Biochemist: The target is a nucleotidyltransferase with this sequence: MNKAEVIERYRELVEDLTLPPHQVILSAGAALVVMGIREETSDLDVDVPTSVFNWASNKFGVIENETVNKRVQYTPLVDLHEYDENTGVVCIEGVWLYSPTELLKQKHWLTKLADRTDVKTQQDHRDIRQLEILTQSQPFTARALL

The starting design is a 65-residue minibinder: MSLREEIRRLAAEVPGGRFYERDGIYAIETPDFIVAYRKSSPSSEFDILDDFRKTLSILLALRRR

Where do they meet?

Structural biologist: All structures and binding outcomes here are computed predictions, not measurements. The binder's third strand pairs with a target strand, its Ile34 and Ala36 making backbone hydrogen bonds to target Cys91 and Val89. Its second helix covers a largely nonpolar patch formed by target Met35, Val90, Pro100, Leu134 and Thr135.

Biochemist: What happens with Glu13 to Val in the binder's first helix, plus Ile58 to Phe in its second?

Structural biologist: Predicted binding is reduced, so the starting design remains the current lead. Val13 picks up target Phe140 and Ala142, while Phe58 leaves target Thr135 and reaches Met35 and Ile37. The ring may be too bulky there, though either substitution could be responsible.

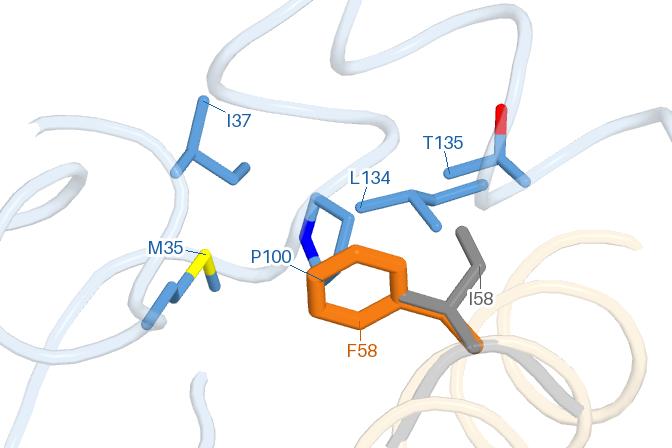
Ile58 to Phe, with the old side chain gray, the new one orange, and target residues including Met35, Pro100 and Leu134 blue. In every panel, a dashed line is a polar contact in that particular model; the text goes by what most predictions agree on, which may be fewer bonds.

Biochemist: And Val35 to Arg in the pairing strand, with Ser57 to Leu and Leu62 to Ile in the second helix?

Structural biologist: The predicted effect is strongly negative. No reliable bound arrangement emerges, so the new contacts are unknown. Val35 originally rests against target Val90, where a charge might be poorly tolerated.

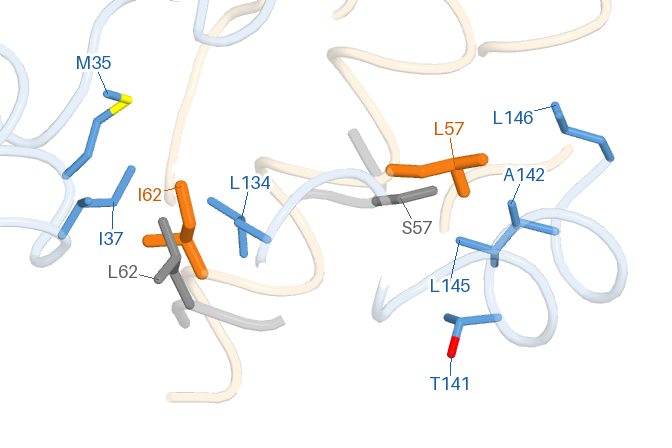
Ser57 to Leu and Leu62 to Ile, with target Met35, Leu134 and Leu145.

Biochemist: What about Arg38 to Asn in that strand, with Ile58 to Val?

Structural biologist: This mutant comes out ahead in the prediction and becomes the current lead. Arg38's contacts with target Tyr83 and Glu85 give way to a hydrogen bond from Asn38 to the Glu85 backbone. Val58 still meets target Pro100, Leu134 and Thr135 with less bulk. Either shorter side chain could account for the gain.

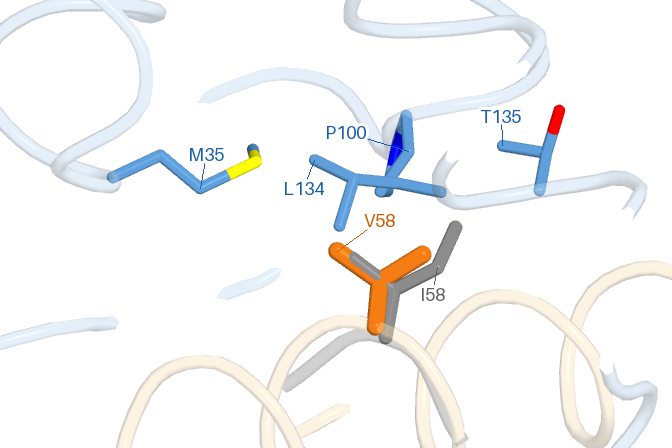
Ile58 to Val, with target Pro100, Leu134 and Thr135.

Biochemist: How does Ala36 to Val with Val58 to Tyr fare?

Structural biologist: It falls far behind in the prediction. Val36 keeps the strand pairing and adds contact with target Val89 and Trp96. Tyr58 hydrogen-bonds to the target's Met35 backbone but leaves Thr135, and binder Leu62 loses target Leu134. I suspect crowding at one or both sites.

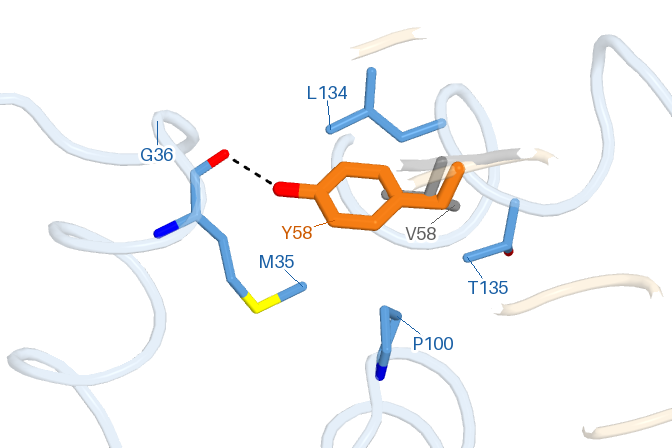
Val58 to Tyr, with target Met35, Pro100 and Leu134.

Biochemist: And Asn38 to His alone?

Structural biologist: The predicted effect is negative. Histidine hydrogen-bonds to target Tyr83 in place of the Glu85 backbone. The small amide may suit that polar spot better, although the lost bond need not be the whole explanation.

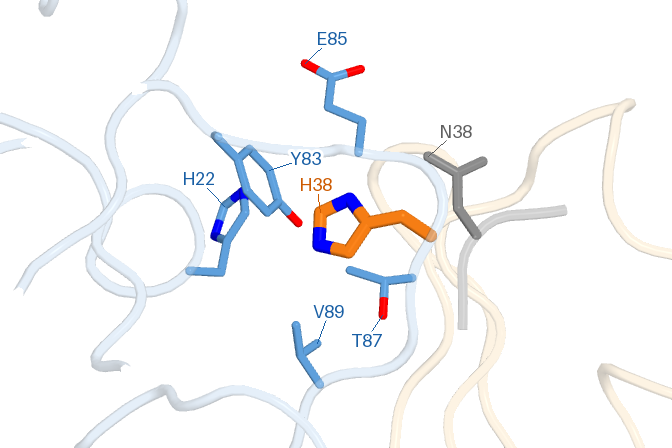
Asn38 to His, with target Tyr83 and Glu85.

Biochemist: What does Ile25 to Met do, in the second strand?

Structural biologist: Predicted binding is greatly improved, making this the current lead. Ile25 has no consistent partner, whereas Met25 lies against target His22 and Trp96, and binder Asp23 also meets His22. Methionine's longer, flexible chain probably reaches rings that branched isoleucine cannot. The gain comes despite binder Leu10 and Val14 losing target Phe140, and binder Lys54 losing target Thr101.

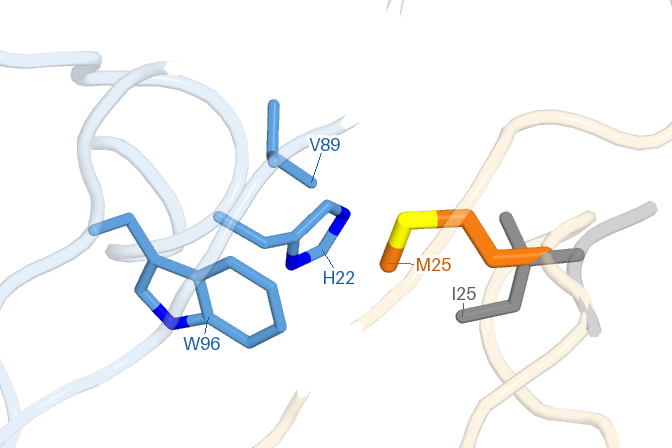
Ile25 to Met, with target His22, Val89 and Trp96.

Biochemist: Suppose we combine Ala36 to Asp with Asp51 to Met and Ser57 to Thr in the second helix?

Structural biologist: Predicted binding is sharply reduced. Asp36 keeps its backbone bond, but Met25 loses target Trp96, perhaps because a charge disturbs that nonpolar neighborhood. Met51 trades hydrogen bonds to target Ser99 and Thr101 for contact with Gly88, while position 57 stays peripheral. The individual costs can't be separated.

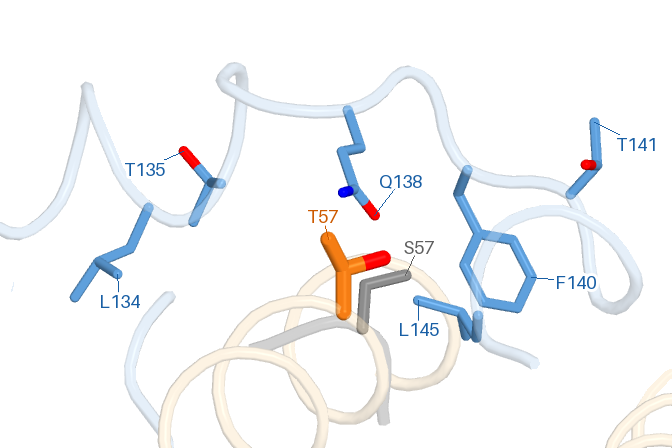
Ser57 to Thr, with target Leu134, Gln138 and Phe140.

Biochemist: What about Pro42 to Arg, in the loop after the pairing strand?

Structural biologist: Predicted binding is essentially unchanged, so proline stays. Its contact with target Asn86 becomes a backbone hydrogen bond, apparently an even trade.

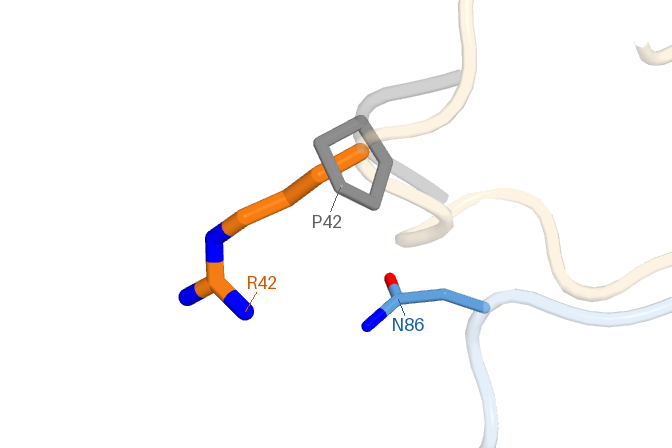
Pro42 to Arg, with target Asn86.

Biochemist: And Pro42 to Arg together with Leu10 to Ile in the first helix?

Structural biologist: The predicted effect is neutral. Ile10 gains target Phe140, Arg42 both bonds to and rests against target Asn86, and binder Ser40 bonds to target Glu85. These extra contacts bring no evident advantage.

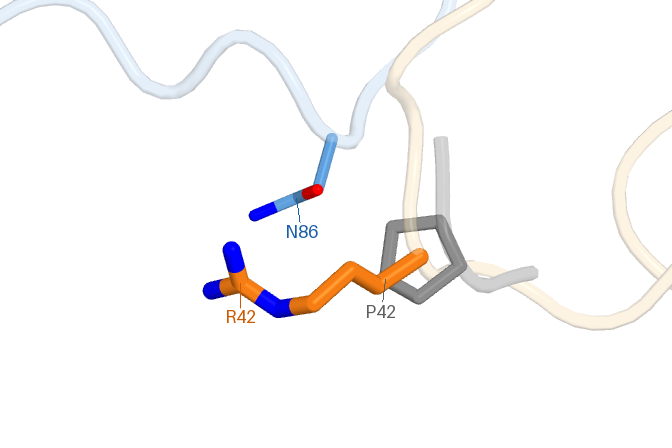
Pro42 to Arg in the double mutant, with target Asn86.

Biochemist: How about Ser57 to Ile?

Structural biologist: It comes out level in the prediction. Serine only grazes target Gln138 and Leu145, while isoleucine settles against Phe140. Binder Ser41 loses some contact with target Asn86, possibly offsetting that.

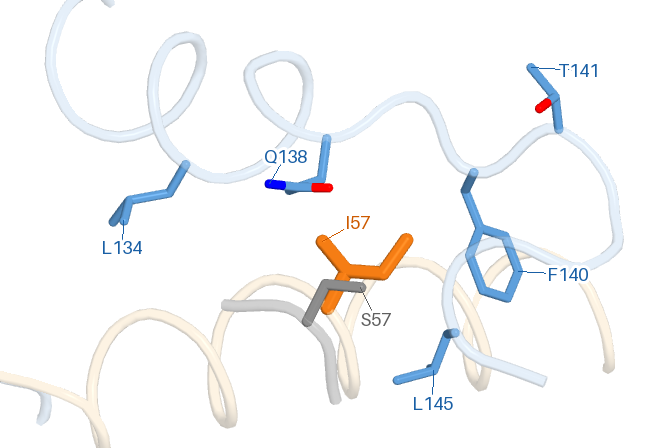
Ser57 to Ile, with target Gln138, Phe140 and Leu145.

Biochemist: And a charge reversal in the first helix, Arg8 to Glu?

Structural biologist: Predicted binding stays about the same. Neither side chain engages the target steadily, although nearby binder residues gain contact with target Phe140.

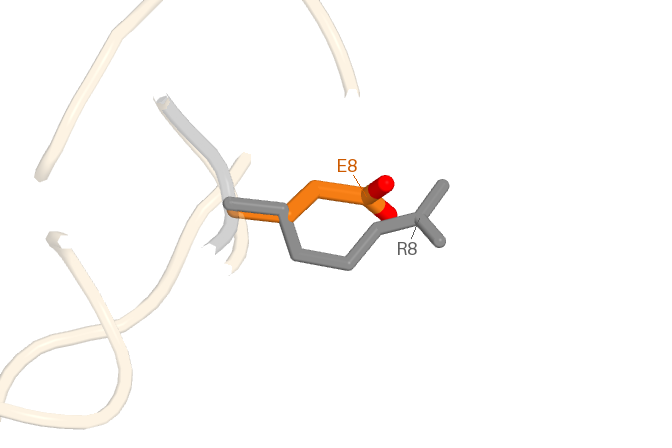
Arg8 to Glu, with no target residue near enough to draw.

Biochemist: What of Ile34 to Leu and Asn38 to Trp, with Arg53 to Trp in the second helix?

Structural biologist: Together their predicted effect is neutral. Leu34 preserves the contacts with target Cys91 and Trp96. Trp38 still touches target Glu85 but forfeits the hydrogen bonds that Asn38 makes to it and Tyr83 in the current lead. Trp53 newly reaches target Phe140 and Ala142, which may compensate.

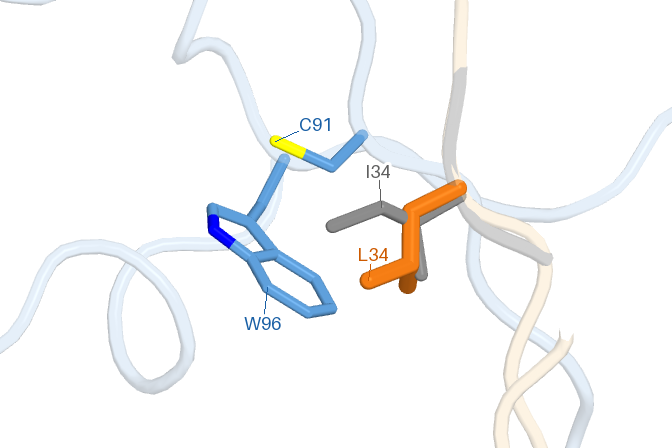
Ile34 to Leu, with target Cys91 and Trp96.

Biochemist: Along the second helix, what about Ser57 to Arg, Val58 to Ile and Leu62 to Ser?

Structural biologist: That mutant comes out behind in the prediction. Arg57 bonds to the target's Gln138 backbone and lies along Pro139 and Phe140, and Ile58 keeps valine's partners. Ser62, however, gives up target Met35, Ile37 and Leu134. Losing that hydrophobic cover is a plausible cause.

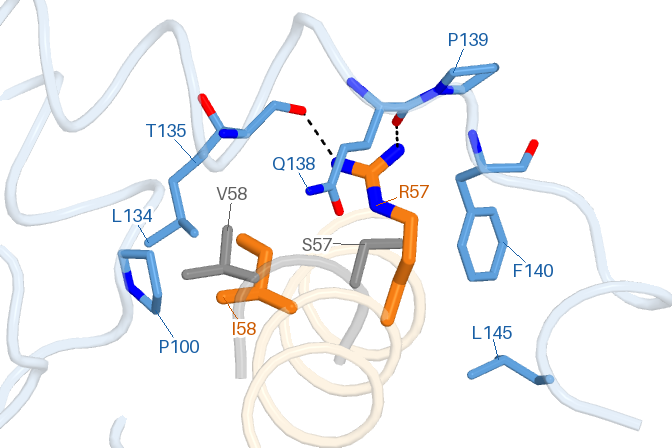
Ser57 to Arg and Val58 to Ile, with target Pro100, Leu134, Gln138 and Phe140.

Biochemist: And Asn38 to Ile, Ser40 to Ala in the loop, and Leu62 to Phe?

Structural biologist: The predicted effect is strongly negative. Ile38 exchanges the bonds to target Tyr83 and Glu85 for backbone pairing with Thr87 and contact with Val89. Ala40 engages target Glu85 and Asn86 as binder Ser41 lets go of Asn86, suggesting a rearranged loop. Phe62 retains target Leu134 but loses Met35 and Ile37, so both regions may suffer.

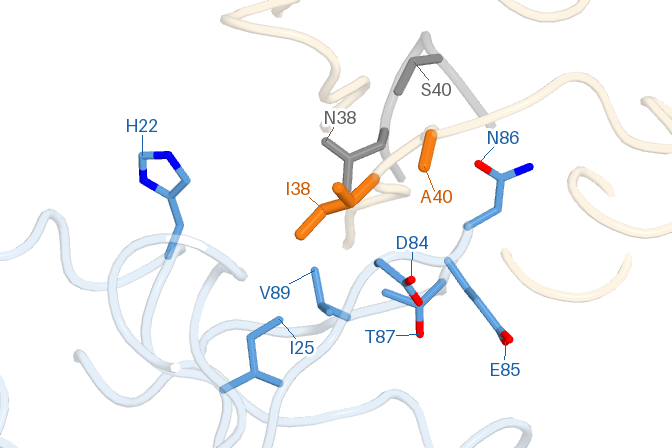
Asn38 to Ile and Ser40 to Ala, with target Glu85, Asn86, Thr87 and Val89.

Biochemist: What happens with Glu13 to Ser plus Ser57 to Ile?

Structural biologist: Predicted binding is effectively unchanged. Position 13 only skims the target either way. Ile57 now meets target Thr135 rather than Phe140, which suggests it has no fixed niche.

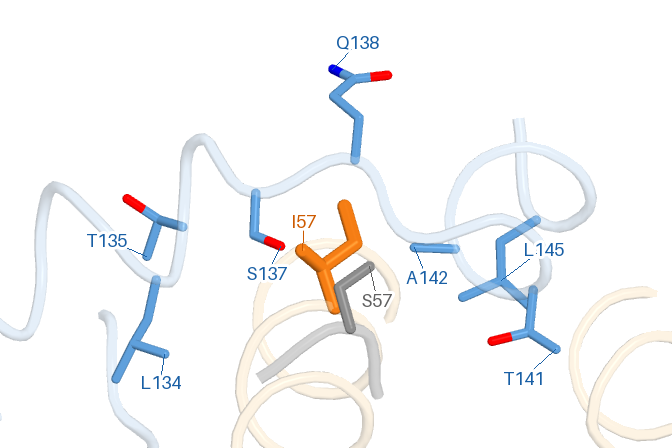
Ser57 to Ile, with target Thr135, Gln138 and Leu145.

Biochemist: And Asp51 to Ser?

Structural biologist: It ties with the current lead in the prediction. Serine keeps the hydrogen bond to target Thr101 and drops the one to Ser99, so the negative charge seems dispensable.

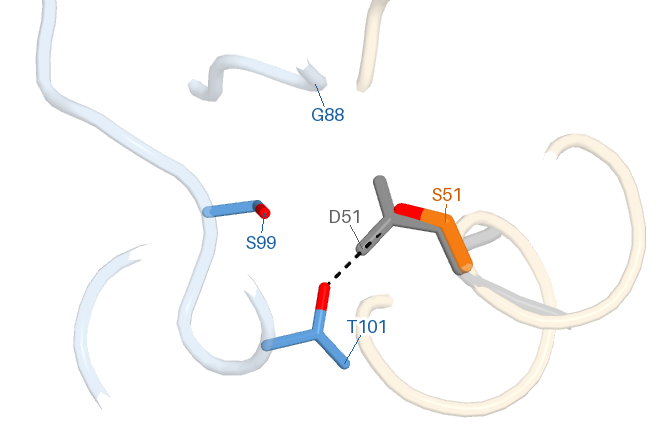
Asp51 to Ser, with target Ser99 and Thr101.

Biochemist: How about Pro42 to Asn, with Thr55 to Ser and Val58 to Thr in the second helix?

Structural biologist: The predicted effect is positive, and this becomes the current lead. Asn42 makes a backbone hydrogen bond with target Asn86. Ser55 eases off target Pro100, while Thr58 keeps Pro100 and Leu134 but releases Thr135. Binder Val35 and Ala36 gain target Val90 and Trp96, respectively. A slimmer helix face may let the strand settle, but no substitution can take sole credit.

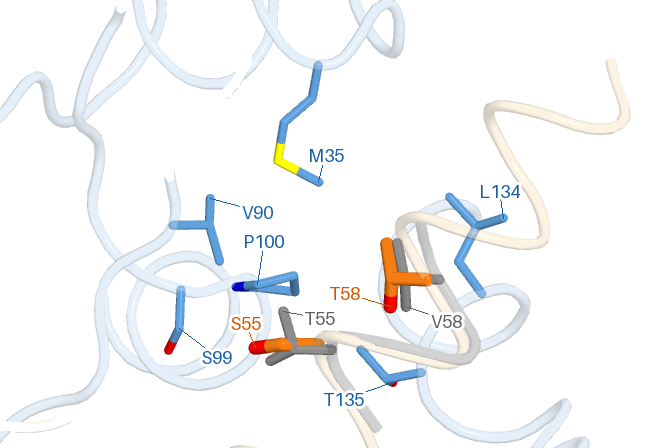
Val58 to Thr and Thr55 to Ser, with target Val90, Pro100 and Leu134.

Biochemist: And Glu13 to Ile, Ile34 to Val and, in the second helix, Ala61 to Val?

Structural biologist: There is no appreciable predicted change, so none is kept. Ile13 reaches target Ala142, Val61 sits more firmly against target Leu134, and Val34 preserves the contacts with target Cys91 and Trp96.

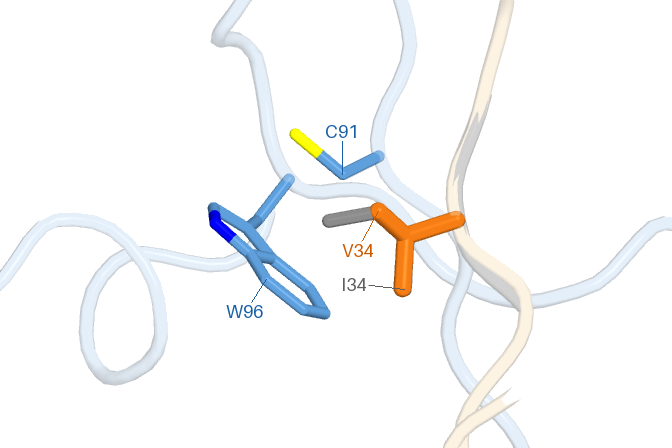
Ile34 to Val, with target Cys91 and Trp96.

Biochemist: Which design is best overall?

Structural biologist: The one carrying Ile25 to Met, Arg38 to Asn, Pro42 to Asn, Thr55 to Ser and Ile58 to Thr. It comes out far ahead of the start in the prediction, with a confidently modeled interface: MSLREEIRRLAAEVPGGRFYERDGMYAIETPDFIVAYNKSSNSSEFDILDDFRKSLSTLLALRRR

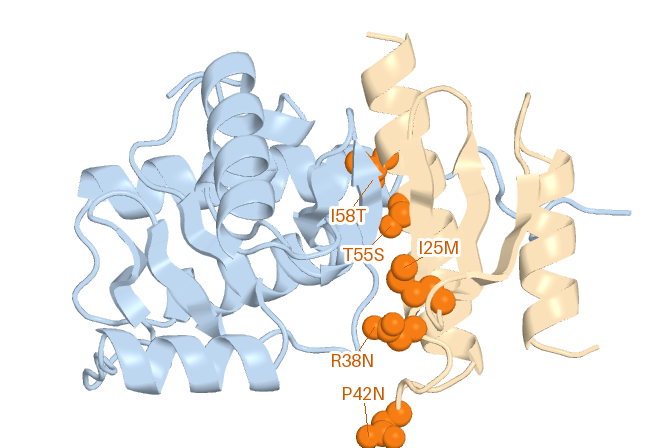
The whole final complex, with the target pale blue, the binder pale orange and side chains that differ from the start as orange spheres.

Biochemist: So what does this target want from a binder?

Structural biologist: The predictions favor a strand paired through binder positions 34 and 36 to target Cys91 and Val89, with a flexible hydrophobic side chain at 25 reaching target His22 and Trp96. Methionine there is the clearest single gain. Position 34 appears to accept Ile, Leu or Val. At 38, beside target Tyr83 and Glu85, asparagine is favored over histidine, and at 51 either aspartate or serine serves as a hydrogen-bonding partner.

With less certainty, because the substitutions come in groups, they favor small residues at 55 and 58 over target Pro100, and leucine at 62 against target Met35 and Leu134. They argue against aromatics at 58, charge at 35 or 36, and enlarging Ala36. Extra contacts around target Phe140 bring no predicted benefit on their own.